Target, the hydrogenase 3 maturation endopeptidase HyCI: MLELLKNRLKGKVLILGVGNPLRGDDGAGPYLIEQLNGKIDAALLDCGEVPENFLGKIVQLRPDTILIIETVHLGASPGAAAIIDVDAFDRTSYSTHHASLRLFMNYLKIEIGAEVFVLGIQPKKTEFGMKISNEVKKTLSILKDILIKYEGMVLTLGL

Starting minibinder: EEEDEEEEEEEEEEEEEEELKILILKLIFYFLRPYRQAMESANPEERKEARKKFLKFLEEVYDLVDDLDDDLRDLVEDIYEDVYEEEEEEEEEE

A model of the two together, with the target as the first chain:
């Protein structure tokens, strides 16, 4: 995962946090954005549940890479993480949630021409009023350290 | 108890489908604005690129609406046909 993520973060990077902070692990994306704020050079947007409302801002940034942080049911243990490209969603066997995510990713690729991918995190609990689980928080802490370390290194090497 | 669980699942599925329909409409609207702006350009390459992008996006949307909602499917088909006919007319003039 570390090398895969490092190799995908090229050019001008925008990181989108998607989810609902009031619904336990579904708040993982917005939580990570808050933890990264002021600590990395990549652009950060906390989109809440409506990332499409930020399309004007995203187009103005003209990013080369868009990384979406969101919880995704991977069929894995809570806190498991995977890099998901748009082609990973099978049209014949995916849910309405996957269809929405696929459509949004395709919109970004077609309209903006950016490389777009999701870092999906397997949730444990997403009920209203729950806090982020220990499993997901551990994953988010690891991702935070990775993003701070390698985002800065990419820019330094460009000197 | 079993009836309550089925009713709750149906309500969640309907809500998710409505959210998808709303997202589809929002994204068509967001494409429509820059599309209209590009069609006012004197540069034929800008017009061609905008049509190509819009047609490609509408094809992605069509795959979702075909089994989702008849009215959205008809809307997407109508928009697609109009854009496609404009492309043919410009190519004939060249």

None of these binders was made or assayed; every structure and binding effect is a prediction.

## Round 1

The binder received Phe57→Leu + Glu60→Gln. Phe57 had rested against the target's Leu103, Tyr107 and Ile110, while Glu60 had salt-bridged its Arg91 and Arg102 and hydrogen-bonded to its Asn106. The variant was predicted to bind far less tightly than the starting design, which remained the incumbent. No reliable complex emerged; lost bulk, lost charge or both could have been responsible.

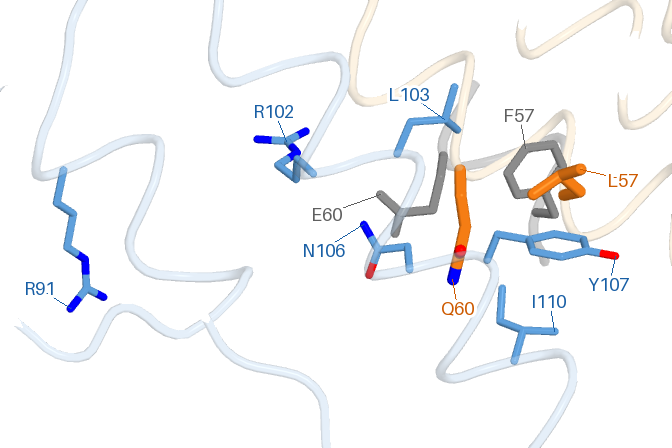
Phe57→Leu + Glu60→Gln near the target's Arg91, Arg102, Leu103 and Tyr107, with old side chains gray, new ones orange and target residues blue. Dashes in these pictures mark polar contacts in a single prediction; only those that persist from model to model count as bonds in the text.

## Round 2

Lys26→Asp + Asp63→Ser altered binder residues that had formed salt bridges with the target's Glu52 and Arg91, respectively. Predicted affinity decreased sharply. The binder's placement became uncertain, perhaps because both charge pairs were gone and Asp26 would face another acid.

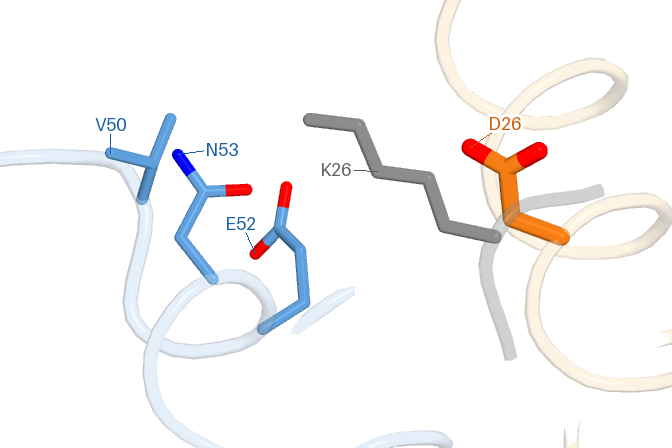
Lys26→Asp near the target's Val50, Glu52 and Asn53.

## Round 3

Glu16→Lys + Leu20→Ser + Leu23→Phe + Tyr30→Phe ran along the binder's first helix. In order, the old residues had touched the target's Thr96; Thr96, Ala99 and Ser100; Glu52, Ser100 and Leu103; and Glu52 and Leu55. With these changes in place, modelled binding fell steeply. Without a dependable structure, no single change could be blamed, though serine would offer little of Leu20's nonpolar surface.

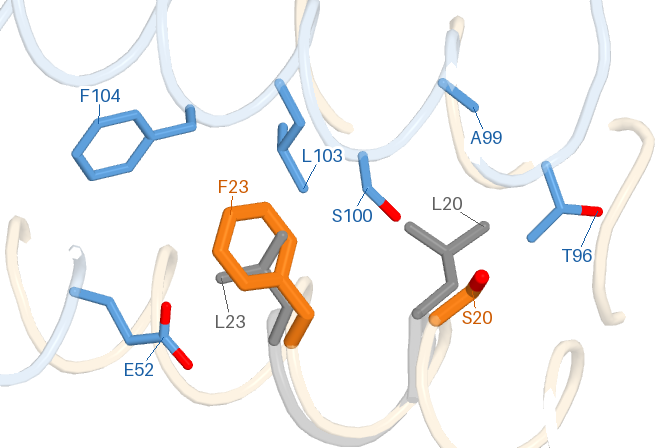
Leu20→Ser + Leu23→Phe, laid onto the earlier pose, near the target's Thr96, Ser100, Leu103 and Phe104.

## Round 4

Glu60→His, alone, replaced the second-helix acid that engaged the target's Arg91, Arg102 and Asn106. The variant was expected to lose much of its affinity. It found no convincing position on the target, suggesting that this design depended on salt bridges that histidine could not make.

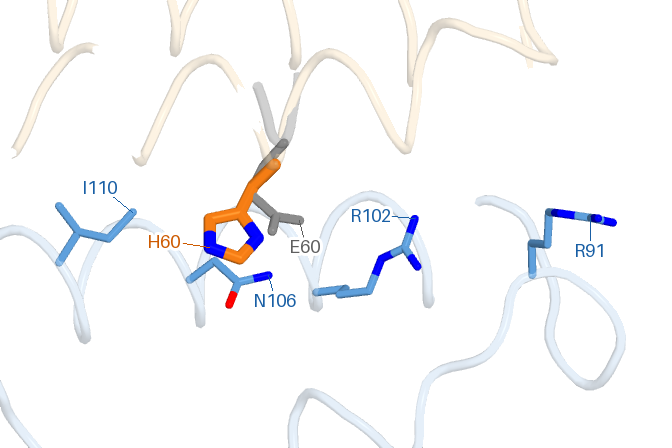
Glu60→His near the target's Arg91, Arg102 and Asn106.

## Round 5

Leu20→Phe enlarged the binder side chain lying over the target's Thr96, Ala99 and Ser100. By prediction, it impaired binding. The arrangement of the complex was unresolved, but a rigid ring may fit these small helical residues less well than leucine.

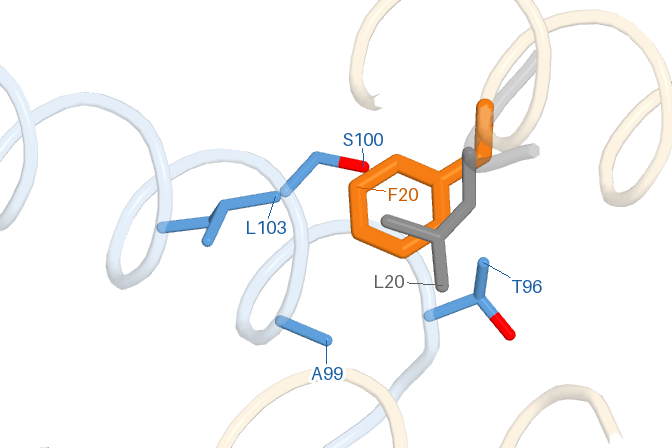
Leu20→Phe, superimposed on the earlier pose, near the target's Thr96, Ala99 and Ser100.

## Round 6

Asp69→Ser changed a binder loop residue with no lasting hold on the target. It gave a computed affinity that was severely compromised. No trustworthy complex formed, a result the contacts did not explain.

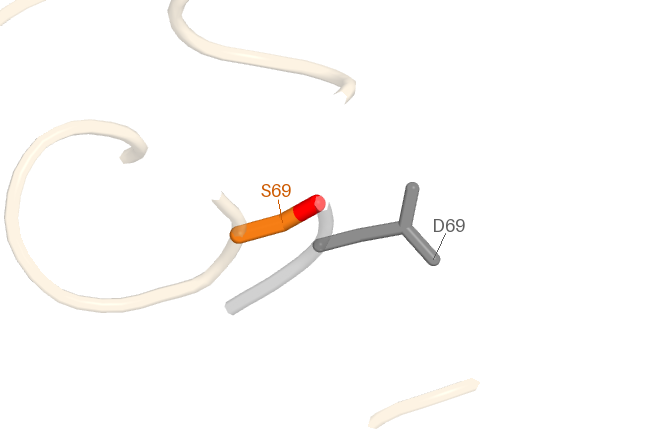
Asp69→Ser, with no target residue close enough to be drawn.

## Round 7

Next came Leu27→Ile + Lys53→Glu. The binder's Leu27 had nestled against the target's Leu103 and Tyr107; Lys53 had lain along its Ile110 and hydrogen-bonded to the backbone of its Glu111. The variant was predicted to bind much more weakly, and could not be placed with confidence. Isoleucine's earlier branching may have spoiled the fit, or the new acid may have been repelled by Glu111.

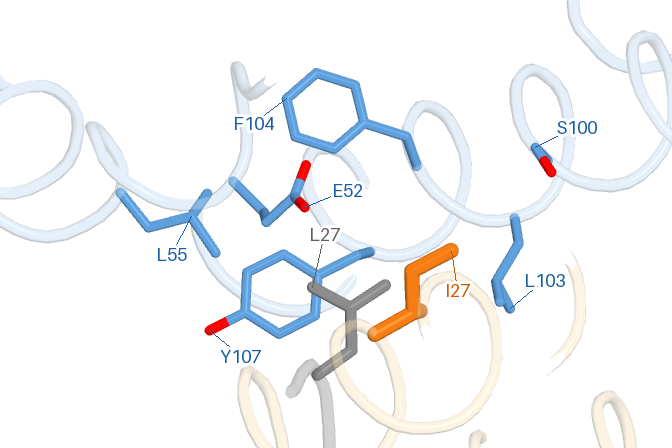
Leu27→Ile, laid onto the earlier pose, near the target's Leu103, Phe104 and Tyr107.

## Round 8

Glu19→Arg reversed the charge of a first-helix residue that had no steady partner on the target. Predicted affinity increased, and the variant became the incumbent. Arg19 formed a salt bridge with Glu49 in a target loop, so the gain probably came from offering that acid a long, positive side chain. Elsewhere, the binder's Pro34 met the target's Glu111, while Lys53 lost its backbone hydrogen bond there.

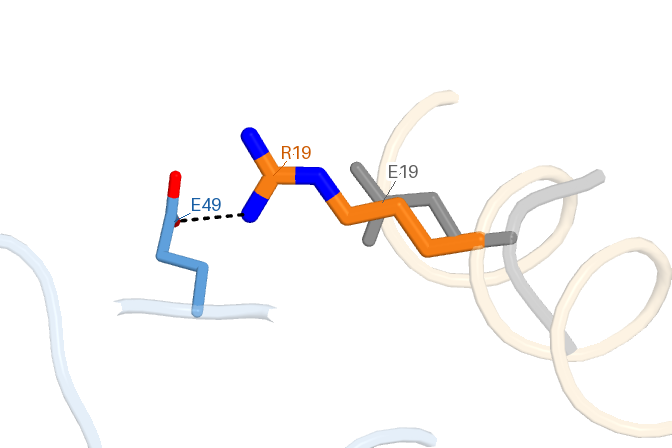
Glu19→Arg beside the target's Glu49.

## Round 9

Phe31→Leu + Glu60→Gln followed. The binder's Phe31 had covered the target's Tyr107, Ile110 and Glu111, and Glu60 still held its Arg102 and Asn106. Modelled binding fell far below the incumbent's. No clear binding arrangement remained, and as in round 1, the effects of removing a ring and a charge could not be separated.

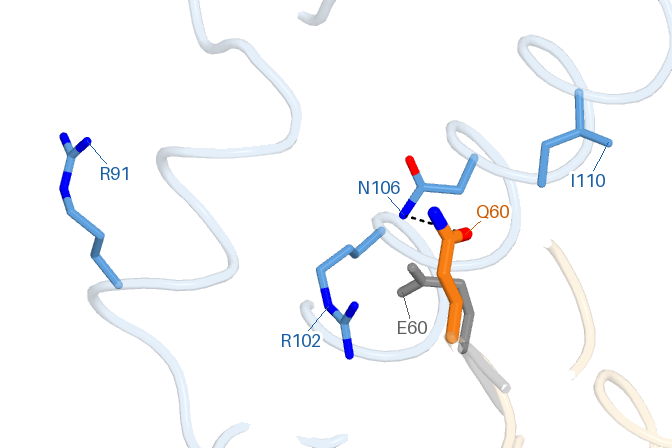
Glu60→Gln near the target's Arg91, Arg102 and Asn106.

## Round 10

The changes were Tyr30→Met + Phe31→Gln + Glu60→His + Asp66→Lys. Tyr30 had touched the target's Glu52, Leu55 and Tyr107, Phe31 and Glu60 had the partners just described, and Asp66 had none. A large loss of affinity was predicted. The complex was poorly defined, plausibly because two aromatic rings and a salt bridge went at once.

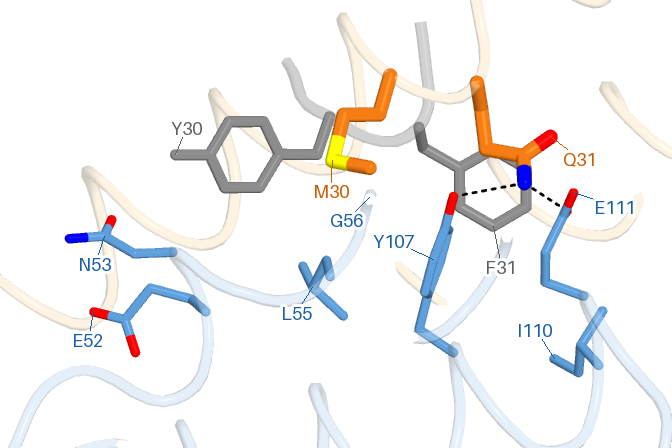
Tyr30→Met + Phe31→Gln near the target's Glu52, Leu55, Tyr107 and Ile110.

## Round 11

This round combined Lys26→Arg + Tyr30→Met + Val61→Ile + Glu93→Ala. Lys26 had paired with the target's Glu52, Tyr30 had touched its Glu52, Leu55 and Tyr107, Val61 had grazed its Leu103, and Glu93 had no partner. In the prediction, the set impaired binding.

Ile61 sat more firmly on the target's Leu103, but Arg26 only brushed Glu52 and Asn53, and Met30 kept just Leu55 and Tyr107. The binder's Phe57 also left Leu103. A looser grip around Glu52 may have contributed, since keeping the positive charge did not keep the salt bridge.

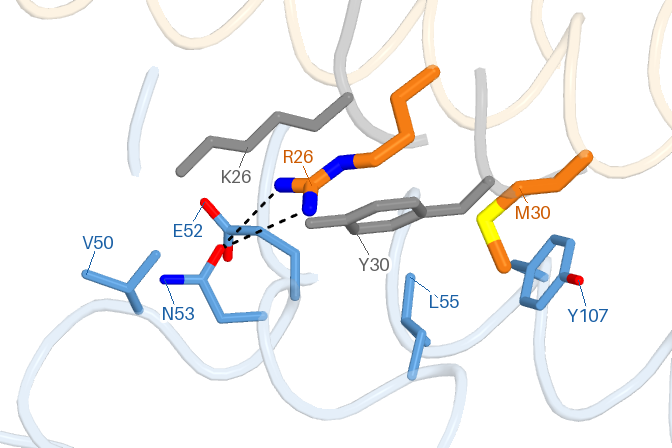
Lys26→Arg + Tyr30→Met near the target's Glu52, Asn53, Leu55 and Tyr107.

## Round 12

Glu60→Asp shortened the binder acid that reached the target's Arg102 and Asn106 by one methylene. The resulting affinity was predicted to be badly compromised. No credible complex was obtained, suggesting that in this design the carboxylate needed reach as well as charge.

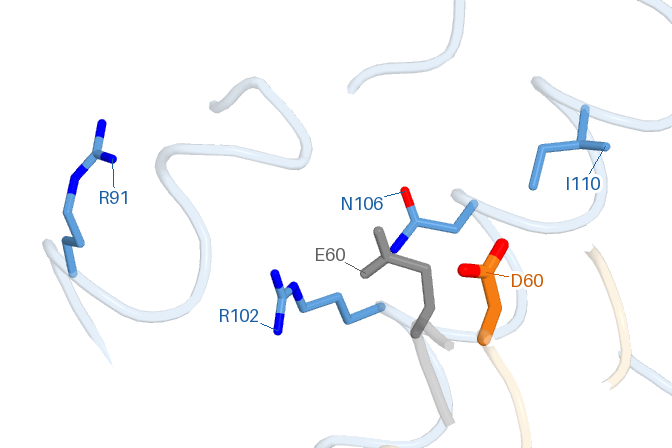
Glu60→Asp near the target's Arg102 and Asn106.

## Round 13

Leu64→Asp replaced a second-helix residue that leaned on the target's Leu103. The variant was expected to bind far less tightly than the incumbent. Its position was unsettled, probably because burying a charge against a leucine costs hydration and returns little.

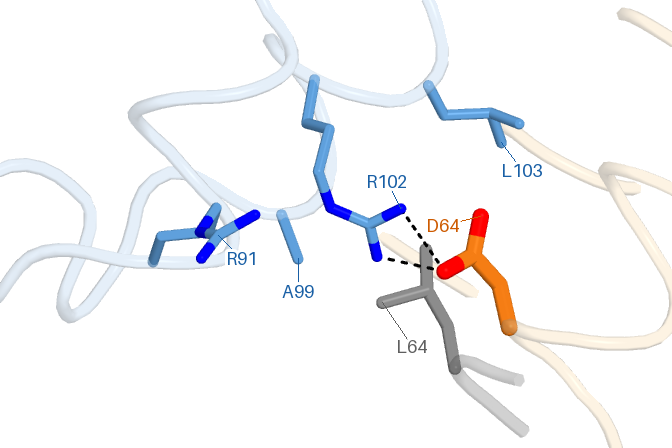
Leu64→Asp near the target's Ala99, Arg102 and Leu103.

## Round 14

Leu23→Phe + Phe57→Ile added a ring to the first helix and removed one from the second. Leu23 had touched the target's Glu52, Ser100 and Leu103, and Phe57 its Leu103, Tyr107 and Ile110. Computed affinity increased, making this the incumbent.

Phe23 kept the target's Glu52 and Leu103, left Ser100, and reached Leu55 and Phe104; Ile57 retained Tyr107 and Ile110. The binder's Phe31 moved from Ile110 to Leu55, Leu32 met Tyr107, and Tyr35 hydrogen-bonded to Glu111, while Lys26 lost its salt bridge and Tyr30 left Leu55. The pair probably filled this hydrophobic patch better. Neither change was tried alone, and Phe23 had fared differently in round 3's company.

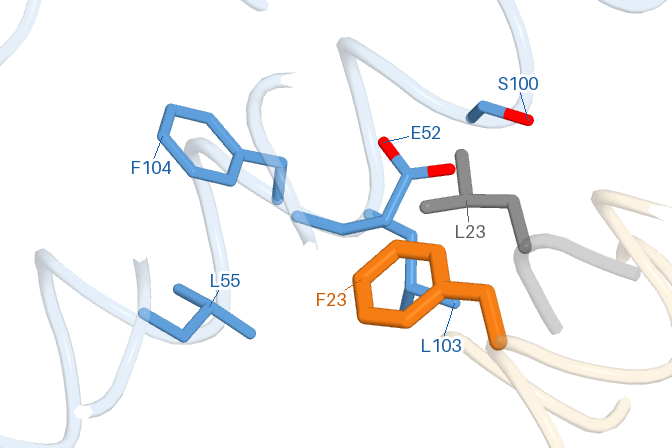
Leu23→Phe near the target's Glu52, Leu55, Leu103 and Phe104.

## Round 15

Leu64→Val trimmed a binder side chain now touching the target's Ala99 and Leu103. Predicted binding stayed about level, and the incumbent was retained. Val64 kept both partners, with minor shifts elsewhere. Taken with round 13, this suggested that nonpolar character mattered more here than exact size.

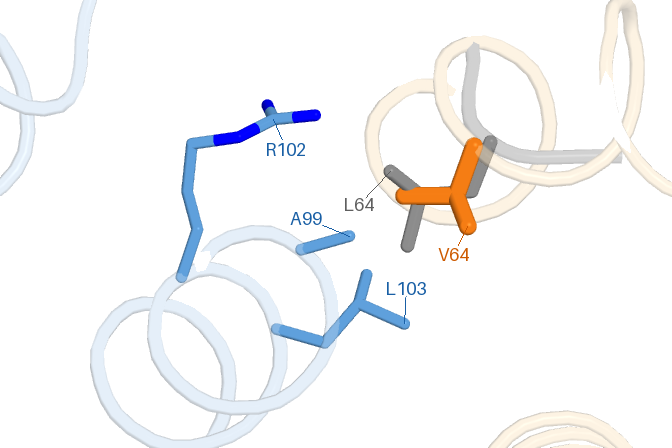
Leu64→Val near the target's Ala99 and Leu103.

## Round 16

The binder received Glu16→Leu + Glu60→His + Tyr62→Trp + Glu91→Ala. Glu16 had touched the target's Thr96. Glu60 still hydrogen-bonded to the target's Asn106 but no longer had a salt bridge, and the other two had no stable contacts. The variant was predicted to gain affinity and took over as incumbent.

Leu16 lay on the target's Thr96, His60 rested on Asn106 without the hydrogen bond, and the binder's Arg19 gained a hydrogen bond to the backbone of Glu49. Trp62 and Ala91 had no steady partners. Leucine may suit threonine's methyl group, though no change could be credited alone. Histidine was perhaps tolerated, unlike in round 4, because no salt bridge remained to lose.

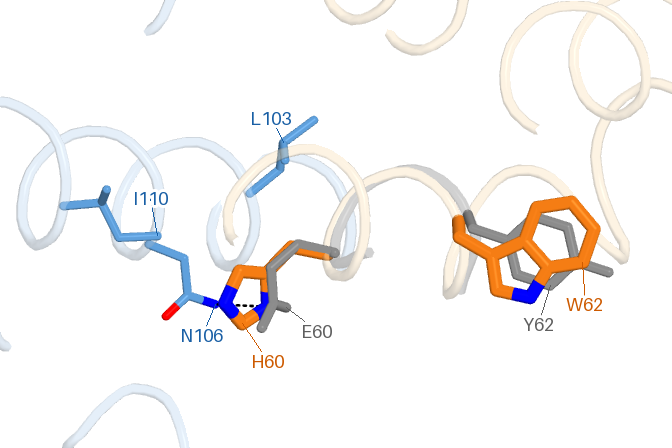
Glu60→His + Tyr62→Trp, with the target's Leu103, Asn106 and Ile110.

## Round 17

In Glu12→Phe + Leu20→Phe + Ile24→Leu + Val61→Ala, the old residues had varied roles. Glu12 had salt-bridged the target's Arg23, Leu20 had covered its Thr96 and Ser100, and its Leu103 had been touched lightly by Ile24 and firmly by Val61. Together the changes were predicted to impair binding.

Phe12 found no partner, Phe20 traded the target's Thr96 for Ala99, and Leu24 and Ala61 only skimmed Leu103. The lost salt bridge and thinner packing likely outweighed new contacts elsewhere, and Phe20 had already been unfavorable alone.

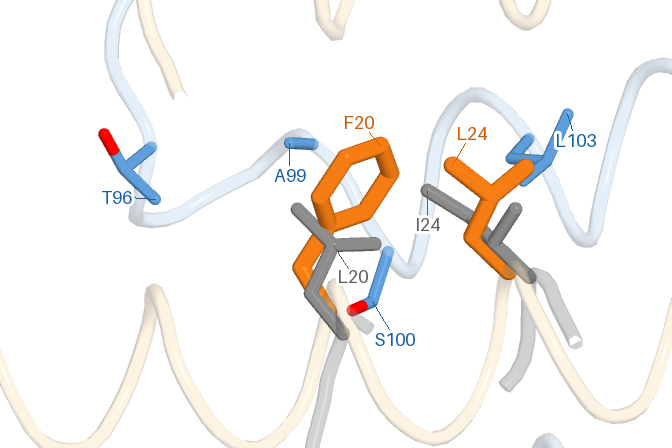
Leu20→Phe + Ile24→Leu near the target's Thr96, Ala99, Ser100 and Leu103.

## Round 18

Tyr30→Met + Arg73→Ala changed first- and third-helix residues, neither then in steady contact with the target. Computed affinity was heavily compromised, and the incumbent stood.

Met30 grazed the target's Leu55 and Tyr107, and Ala73 remained without a partner. The binder's Lys26 and Lys53 gained polar contacts, but Phe31, Leu32 and Tyr35 lost their holds on the target's Leu55, Tyr107 and Glu111, respectively. Either old residue may have supported that stretch of helix indirectly.

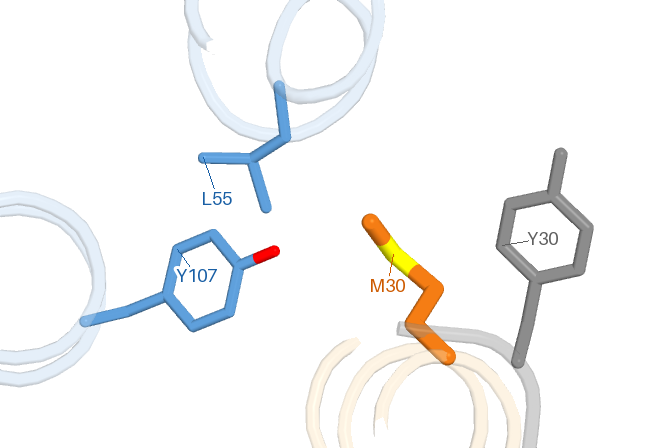
Tyr30→Met near the target's Leu55 and Tyr107.

## The final design

The best design came from round 16 and carried Glu16→Leu + Glu19→Arg + Leu23→Phe + Phe57→Ile + Glu60→His + Tyr62→Trp + Glu91→Ala. It was predicted to bind far better than the starting binder, through a confidently modelled interface.

Final sequence: EEEDEEEEEEEEEEELEERLKIFILKLIFYFLRPYRQAMESANPEERKEARKKFLKILEHVWDLVDDLDDDLRDLVEDIYEDVYEEEEEEAEEE

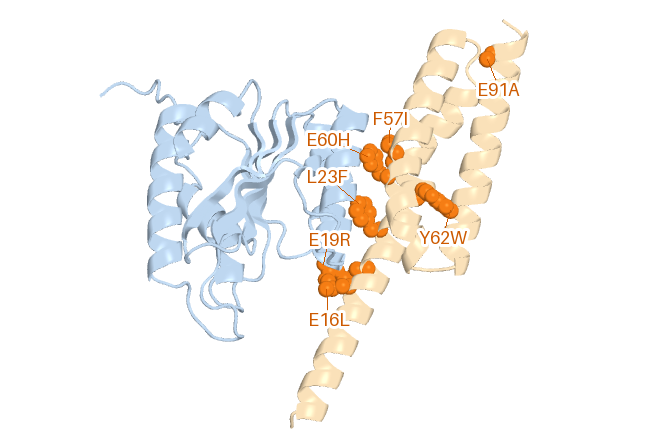
The final complex, with the target pale blue, the binder pale orange and side chains differing from the start as orange spheres.

The predictions favored a hydrophobic core over the target's Leu55, Leu103, Phe104, Tyr107 and Ile110. The binder supplied it with aromatic Phe23 and Phe31 and aliphatic Leu27, Leu32, Ile57, Val61 and leucine or valine at 64. Its Leu16 and Leu20 covered the target's Thr96 and Ser100.

At the rim, the predictions favored complementary polar groups, most clearly the binder's Arg19 for the target's Glu49, along with Glu12 for its Arg23 and Tyr35 for its Glu111. Binder position 60 depended on context, favoring full-length glutamate while it paired with a target arginine and accepting histidine in a design where it did not.

They disfavored a ring at binder position 20, an acid at 64, and combinations that replaced Tyr30 or Phe31. Even a residue with no steady target contact, such as the binder's Asp69, could not be assumed free to change.